# Shaping a minibinder against a Flavobacteriaceae tissue inhibitor of metalloproteinase

An isoleucine flanked by acidic residues stands out on one strand of our target, a tissue inhibitor of metalloproteinase from Flavobacteriaceae. That strand and the loops near it, one rich in glycine, make up the site for a 93-residue minibinder.

Target sequence: MKNAILILTLFFSIGSYACDCDGILTIEKAFKHSEKVFTGKIISIDPYNSKVYENGDETIEEYSNVKVKIEITNSFKGNSKKIIEIITGIGGGDCGYDFILGEEYLIFAYDNGIYTEKNDGIMETTICDGNGKMSDRKEWMNYLKKLK

Starting binder: SPELEELAEHLYEASEEILGKDYNFGTGIREYINDDGNDMVEIKLPLQPKANSANPKMVKLVKKMPSSLSIDEKKAIITESVKTIRAKADASQ

Backbone model:
């Protein structure tokens, strides 16, 4: 029979499938950590870095990440084009943010290396980075406007 | 078309029976004309596991078939496609 030490080791190694965000996130911490801070409308969500298996008229695509295309409405940090692409997970244990097509968000992004290679210049975001619908971020928006 | 609606219903029913316990799934079906001018049917079947995991994976199947096949042949291809994507999704977990 396995004793308590082995169970705790397996729990830390195997049982942590939920996304766990460390600590309380403040706007100041989210802003400081991010390379880009902006508001924008989601215009597409597409598979990213897929493995594709083709066999005649059958295609199977396997992916763990999505590429989110955003039309920027306001920028608070970083050089931003009118359209930006960021990477996130699909959700659940990979900490992906569940963006809804056509909705507007306050977004925090940086080259974290969680989904892509670190320092590859590709911006990423997670549920731990401070993203929110515009209706849920009124106080944070007030703070950001004062910084401009 | 009535036939496309019957195929869509079959796709959903096969997907629910084969996948629904273990996967969240979507279904899509459409008709189109390919580059050679032939009428085609296309199905799309994205799958996401219901079980939470640290590295969840989406698996999506796209299958194309001639519209000229009999409805029973198209239904059989749909059912086999659902079984195929189930097997791939299970292997990816």
């Amino acid at each position: 029979m396995k004793n308590a030490i082995l169970i705790l080791t397996l729990f830390f190694s195997i049982g942590s499938y939920a996304c766990d965000c460390d600590g309380i996130l403040t706007i100041e911490k989210a802003f400081k950590h991010s390379e880009k801070v902006f508001t924008g409308k989601i215009i597409s969500i597409d598979p990213y870095n897929s493995k594709v298996y083709e066999n005649g008229d059958e295609t199977i695509e396997e992916y763990s990440n999505v590429k989110v295309k955003i039309e920027i409405t306001n920028s608070f940090k970083g050089n931003s084009k009118k359209i930006i692409e960021i990477i996130t997970g699909i959700g659940g244990g990979d900490c992906g943010y569940d963006f809804i097509l056509g909705e507007e968000y306050l977004i925090f992004a940086y080259d974290n290396g969680i989904y892509t290679e670190k320092n590859d210049g590709i911006m990423e975001t997670t549920i731990c980075d401070g993203n929110g619908k515009m209706s849920d971020r009124k106080e944070w928006m007030n703070y950001l406007k004062k910084l401009k | 078309s009535p036939e496309l609606e019957e195929l869509a219903e079959h796709l959903y029913e096969a997907s629910e029976e084969i996948l629904g316990k273990d996967y969240n799934f979507g279904t899509g079906i459409r008709e189109y004309i390919n580059d050679d001018g032939n009428d085609m049917v296309e199905i799309k079947l994205p799958l996401q596991p219901k079980a939470n995991s640290a590295n969840p994976k989406m698996v999506k199947l796209v299958k194309k078939m001639p519209s000229s096949l009999s409805i029973d042949e198209k239904k059989a291809i749909i059912t086999e496609s659902v079984k195929t994507i189930r097997a791939k999704a299970d292997a990816s977990q």

All structures and effects here are computed, with each outcome resting on how a prediction model judges the interface, and nothing is measured.

At the start, the binder's third strand pairs with target D57 to Y63 through backbone hydrogen bonds. The loop before it reaches target Y17 and the stretch from I90 to D94, while the second helix lies against target Y53 and I60. Each design mutates the template, meaning the best binder so far, and is compared with it. Residues belong to the binder unless assigned to the target.

## Design 1: P56V

The predicted call on P56V is that it enhances binding. Position 56 sits in the loop leading into the third strand. Valine keeps proline's packing on target I90 and D94 but loses the backbone hydrogen bond to target S64. The pose shifts: L47 settles on target E62 and K60 forms a salt bridge with target E61, while K57, K64 and I85 each give up a contact. Perhaps valine preserves a nonpolar surface while freeing the backbone from proline's ring. P56V goes into the template.

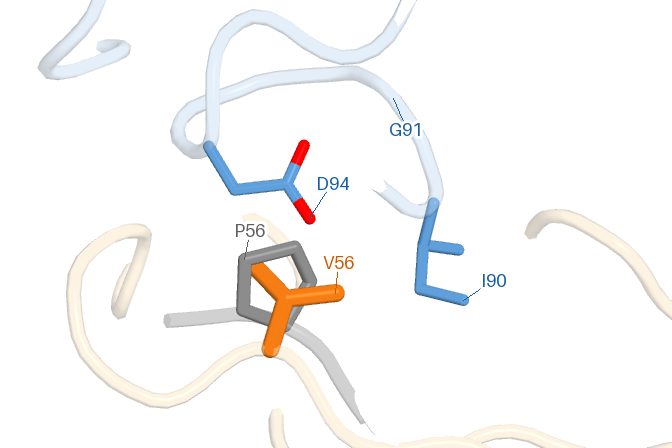
P56V near target I90, G91 and D94, with the old side chain gray, the new one orange and target residues blue. Each close-up shows one of several predicted models, with close polar atoms joined by dashes; the text goes by what most predictions agree on, which may be fewer bonds.

## Design 2: E31K/S53P/V59F

For E31K/S53P/V59F, we'd expect weaker binding than the template's. Position 31, in the first strand, has no steady contact either way, and P53 in the loop only grazes the target, as serine did. F59 turns valine's glancing contacts along the paired strand into packing on target E62. The pose moves, however, restoring K64's backbone bond but losing the L47 packing and K60 salt bridge. Those losses may outweigh the gains, though no single mutation can be blamed.

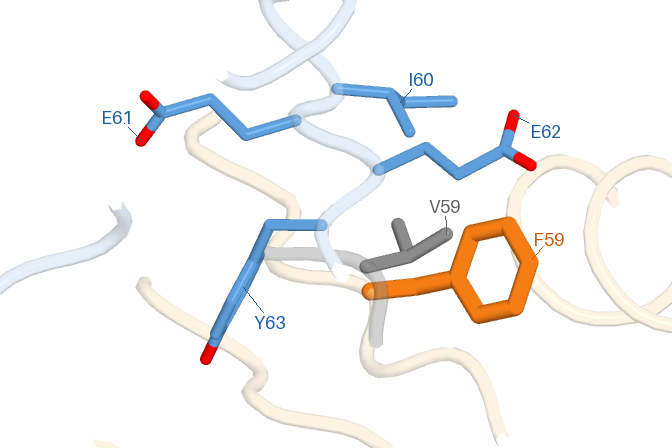
V59F alongside target I60, E61, E62 and Y63.

## Design 3: P46K/S53P/A54G

P46K/S53P/A54G probably impairs binding. P53 now packs on target Y17, whereas K46 in the second strand and G54 in the loop merely brush target Y63 and G93, respectively. In the shifted pose, K64 and S92 gain hydrogen bonds, but V56 leaves target I90, and L47 and K60 lose their packing. Removing one proline, adding another and introducing a glycine could plausibly reshape the approach to the third strand.

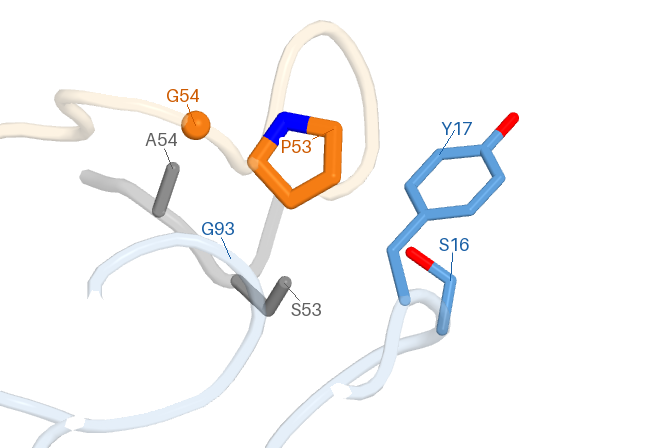
S53P and A54G near target S16, Y17 and G93, with the old binder overlaid on the new pose.

## Design 4: S53Y

Assessed against the target, S53Y is predicted to bind about as strongly as the template. Tyrosine packs on target Y17 where serine made only fleeting contacts, and F25 gains packing on target G91 and G92. Meanwhile L47 and K88 come away from target E62, breaking K88's salt bridge. The gains and losses seem to cancel, and we keep serine.

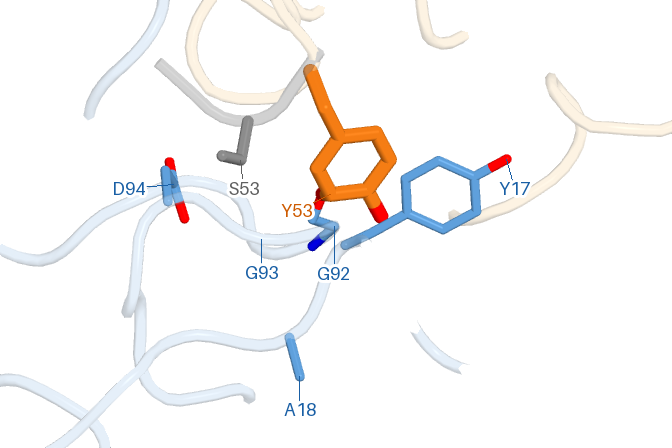
S53Y with target Y17, A18, G92, G93 and D94.

## Design 5: A51V

A51V comes back with no predicted effect on binding. Neither alanine nor valine at this loop position touches the target steadily, and the other contacts stay put. The extra nonpolar bulk apparently has nothing to rest against, so the template stands.

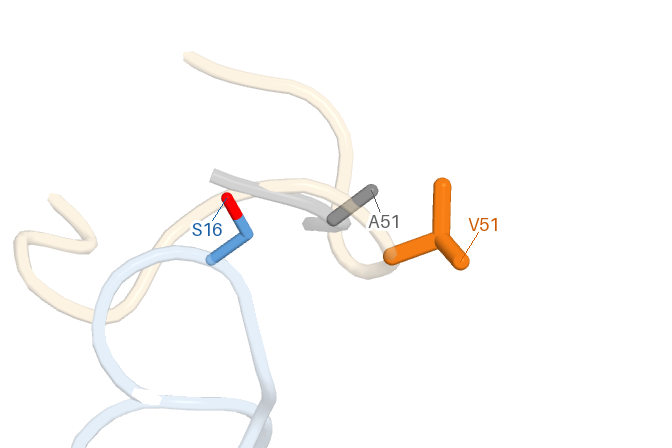
A51V and target S16.

## Design 6: M58E

With M58E, we'd expect binding to fall below the template's. Methionine, in the third strand, bonds to the backbone of target Y63 and packs on target Y63 and I90. Glutamate keeps all of that and adds a hydrogen bond to the same tyrosine. The pose also shifts, trading the L47 and K60 contacts for ones from K57, K64 and I85. A likely explanation is that shielding a carboxylate from water between two largely nonpolar side chains costs more than the new bond repays.

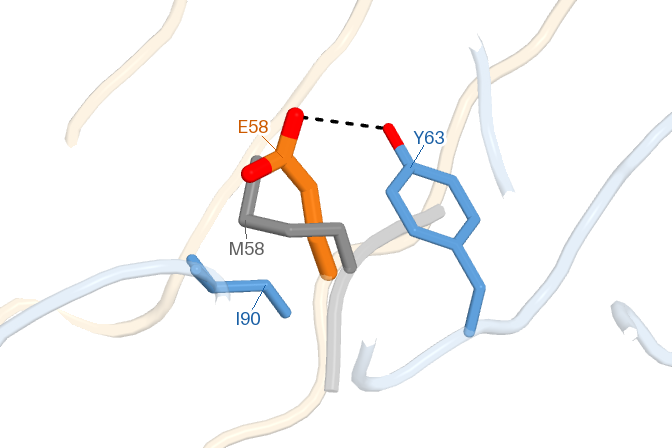
M58E beside target Y63 and I90.

## Design 7: L47Y/V56D/L61H

L47Y/V56D/L61H probably impairs binding severely. The model cannot place this binder with confidence, so we know only what is replaced: L47 on target E62, V56 on target I90 and D94, and L61 on target E58 and I60. All three aliphatic side chains become more polar. Aspartate looks especially awkward beside an isoleucine and another aspartate, but its share of the loss is unknown.

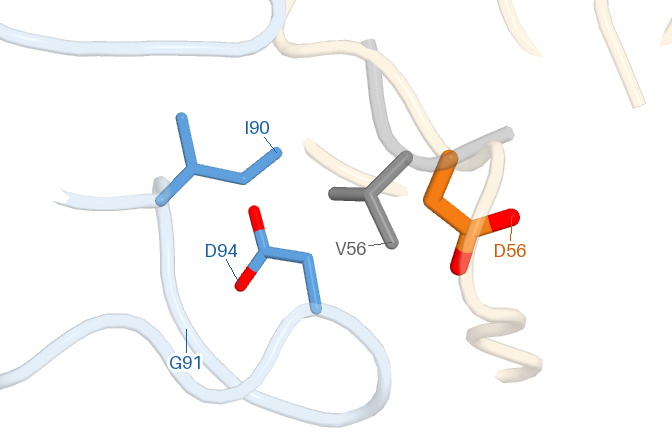
V56D with target I90, G91 and D94.

## Design 8: M58R/K63L/K88A

M58R/K63L/K88A is modelled to bind the target far less strongly than the template. R58 retains methionine's contacts, though it brings a charge next to target I90. L63, in the third strand, loses lysine's salt bridges to target D57 and E58. A88, in the second helix, gives up target Y53 and the salt bridge to target E62, packing only on target I60. The pose shifts and K60's salt bridge goes too. Losing so much charge pairing with an acidic strand is a plausible cause, although the mutations aren't separated.

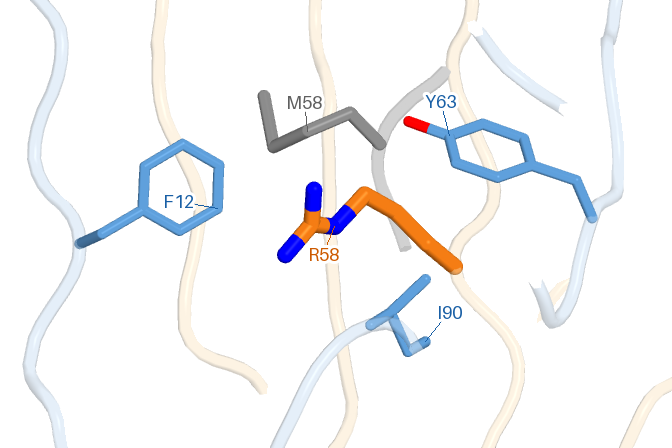
M58R near target F12, Y63 and I90, with the old binder overlaid on the new pose.

## Design 9: K50Y/K57R/K88Y

For K50Y/K57R/K88Y, the prediction is enhanced binding. Loop position 50 makes no steady contact before or after. R57 packs on target E62 and forms a salt bridge with it, where lysine only skimmed target Y63 and S64. Y88 keeps the packing on target Y53 and E62, adds target I60, and replaces the salt bridge to E62 with a hydrogen bond. F25 and N52 gain contacts while L47, L61 and K63 lose some.

The ring may cover this partly nonpolar surface better while arginine takes over the charge pairing, but the credit is shared. All three mutations enter the template.

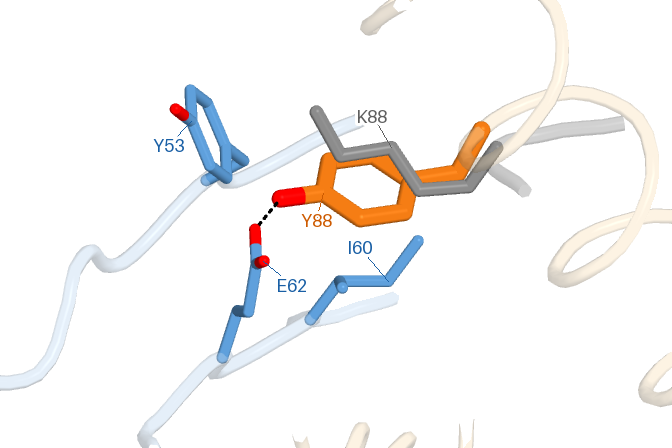
K88Y with target Y53, I60 and E62.

## Design 10: V62R

We'd expect V62R to be on par with the template. Arginine keeps this strand position's backbone bond to target T59 and adds a salt bridge to target E61. L47 and V59 gain packing, while N52, R57 and K60 lose some. The binder already offers K60 to that glutamate, so a second positive charge may be largely redundant. Valine stays.

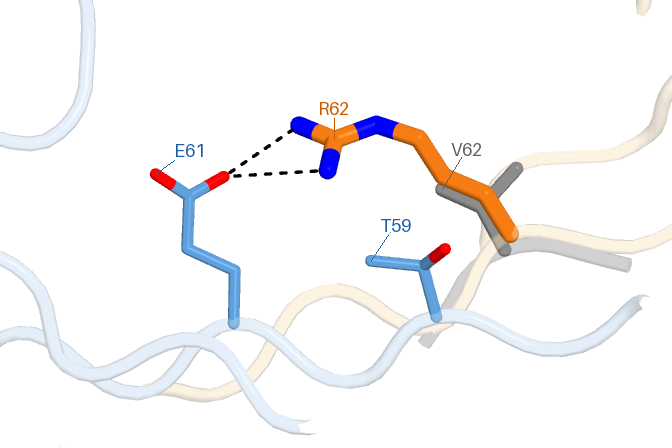
V62R beside target T59 and E61.

## Design 11: K44R/V59A/T84I

K44R/V59A/T84I probably weakens binding greatly. No reliable complex emerges, and the old contacts don't explain why, since K44 in the second strand, V59 in the third and T84 in the second helix all touch the target only lightly. Alanine favors strands less than valine does, so the pairing strand could be destabilized, but that is conjecture.

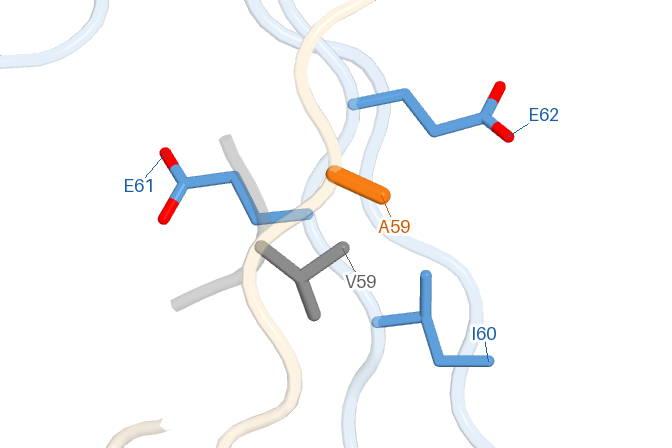
V59A with target I60, E61 and E62.

## Design 12: Y50E/N52L/K63E

Against the target, Y50E/N52L/K63E is predicted to bind much less strongly than the template. Its placement is too uncertain to read new contacts. Previously, Y50 made no steady contact, N52 packed on target A18, and K63 formed a salt bridge with target E58. Reversing that charge should turn attraction into repulsion, and E50 adds more negative charge to a binder facing an acidic site. Both are reasonable suspects, as is the change at 52.

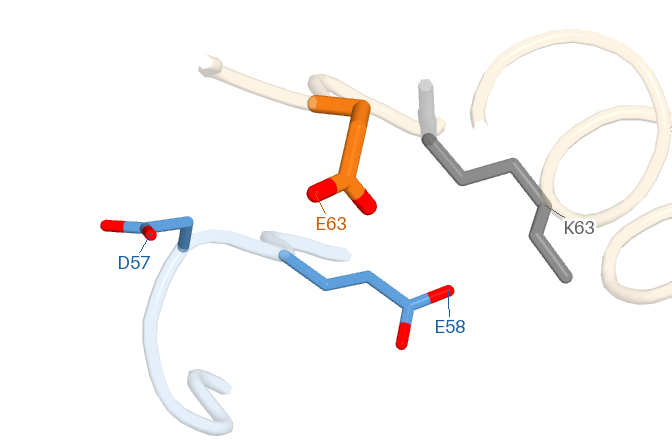
K63E near target D57 and E58.

## Design 13: F25V/A54N/Y88V

The predicted call on F25V/A54N/Y88V is a large drop in binding. F25 reaches from a loop to lie on target I90, G91 and G92, and valine loses all of that. N54 gives up alanine's slight contacts. V88 keeps target I60 but loses target Y53 and E62. The pose shifts, with V59, L61 and K64 gaining contacts as N52, R57 and K60 lose them. Glycines leave backbone exposed for a flat ring to cover, and valine seems too short to replace either aromatic, though we can't divide the cost.

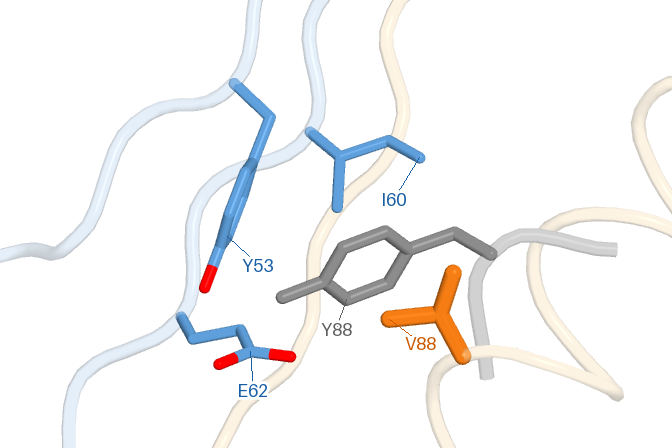
Y88V with target Y53, I60 and E62.

## Design 14: S53P/R57K/V59F

For S53P/R57K/V59F, we'd expect stronger binding than the template's. P53 packs on target Y17, which serine missed. K57 trades arginine's salt bridge with target E62 for a hydrogen bond to target S64. F59 packs on that glutamate as Y88 withdraws from it. Q48 gains a hydrogen bond to the backbone of target G93, and N52 leaves target A18.

S53P and V59F also appear in design 2, where predicted binding falls. That design carries E31K and lacks Y50 and Y88, so the surrounding sequence appears to matter. All three mutations carry forward.

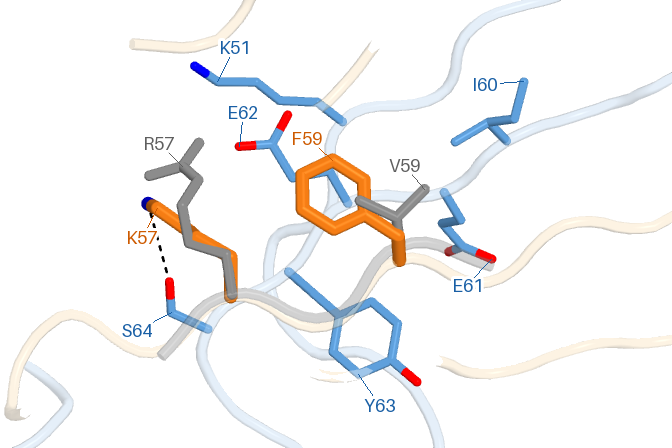
R57K and V59F with target K51, I60, E61, E62, Y63 and S64.

## Design 15: F25H/K57L/M58E

F25H/K57L/M58E probably impairs binding sharply. The model settles on no trustworthy arrangement. Histidine puts a smaller, more polar ring where F25 covered target I90, G91 and G92, and leucine cannot make lysine's side-chain hydrogen bonds. Glutamate replaces the methionine on target Y63 and I90, a change already unfavorable alone in design 6. Making both of these neighbors of target I90 more polar may compound the cost.

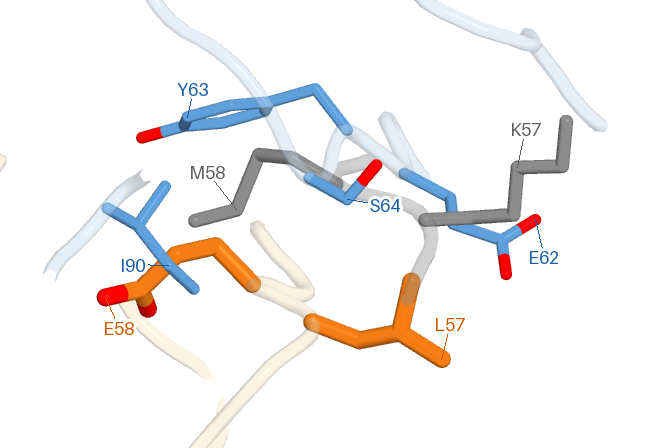
M58E and K57L near target E62, Y63, S64 and I90.

## Design 16: F59N

F59N is modelled to bind the target far less strongly than the template. The only contact directly at stake is phenylalanine's packing on target E62, yet the whole complex becomes uncertain. Since valine supports a complex while hardly touching the target, lost packing is unlikely to be the full explanation. Valine and phenylalanine are both hydrophobic and comfortable in strands, whereas asparagine, like the alanine in design 11, may support this strand poorly.

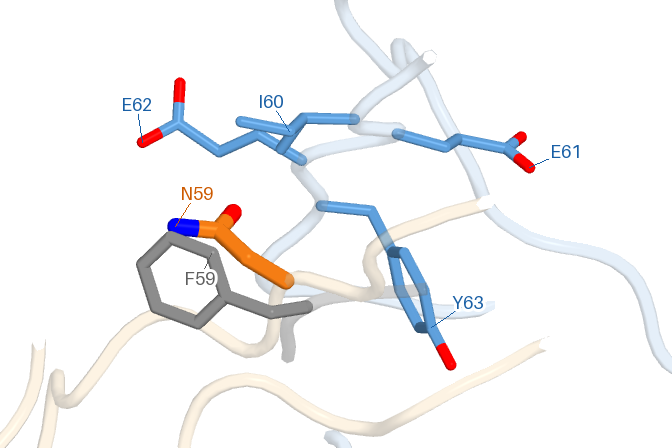
F59N alongside target I60, E61, E62 and Y63.

## What the target wants

Design 14 is the best overall, with a confidently modelled interface and predicted binding far stronger than the starting binder's. Its net mutations are K50Y/S53P/P56V/V59F/K88Y, position 57 having returned to lysine.

Final binder: SPELEELAEHLYEASEEILGKDYNFGTGIREYINDDGNDMVEIKLPLQPYANPANVKMFKLVKKMPSSLSIDEKKAIITESVKTIRAYADASQ

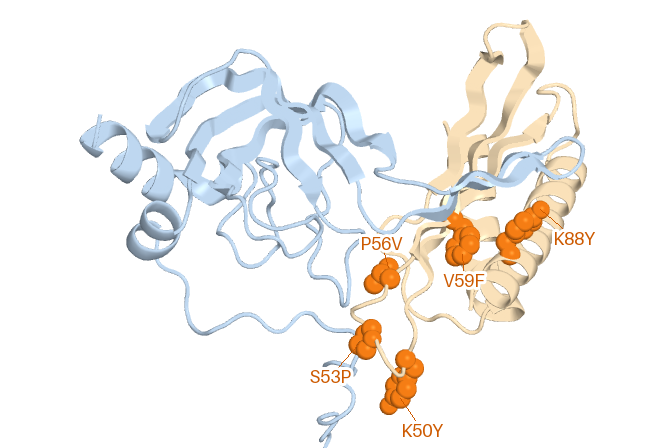
The whole final complex, with the target pale blue, the binder pale orange and side chains that differ from the start as orange spheres.

The predictions favor a binder that pairs with the target's strand, using the backbones of M58, K60 and V62 against target Y63, E61 and T59. Within that binder strand, they favor a hydrophobic, strand-friendly residue at 59, and lysines at 60 and 63 to meet target E61 and E58.

Around target I90, the preference is for nonpolar side chains: valine at 56, methionine at 58, and phenylalanine at 25 extending over the glycines. L61 and Y88 cover target I60, with the tyrosine also reaching target Y53. P53 rests on target Y17, while Q48 and K57 supply hydrogen bonds. Of the retained mutations, only P56V shows its predicted benefit in isolation.

The predictions argue against glutamate at 58 and asparagine at 59. Less directly, because the evidence comes from combined mutations, they discourage removing the positive charge at 63, shrinking the rings at 25 and 88, or placing other charges beside target I90. Extra bulk at 51, tyrosine at 53 and arginine at 62 bring no expected gain.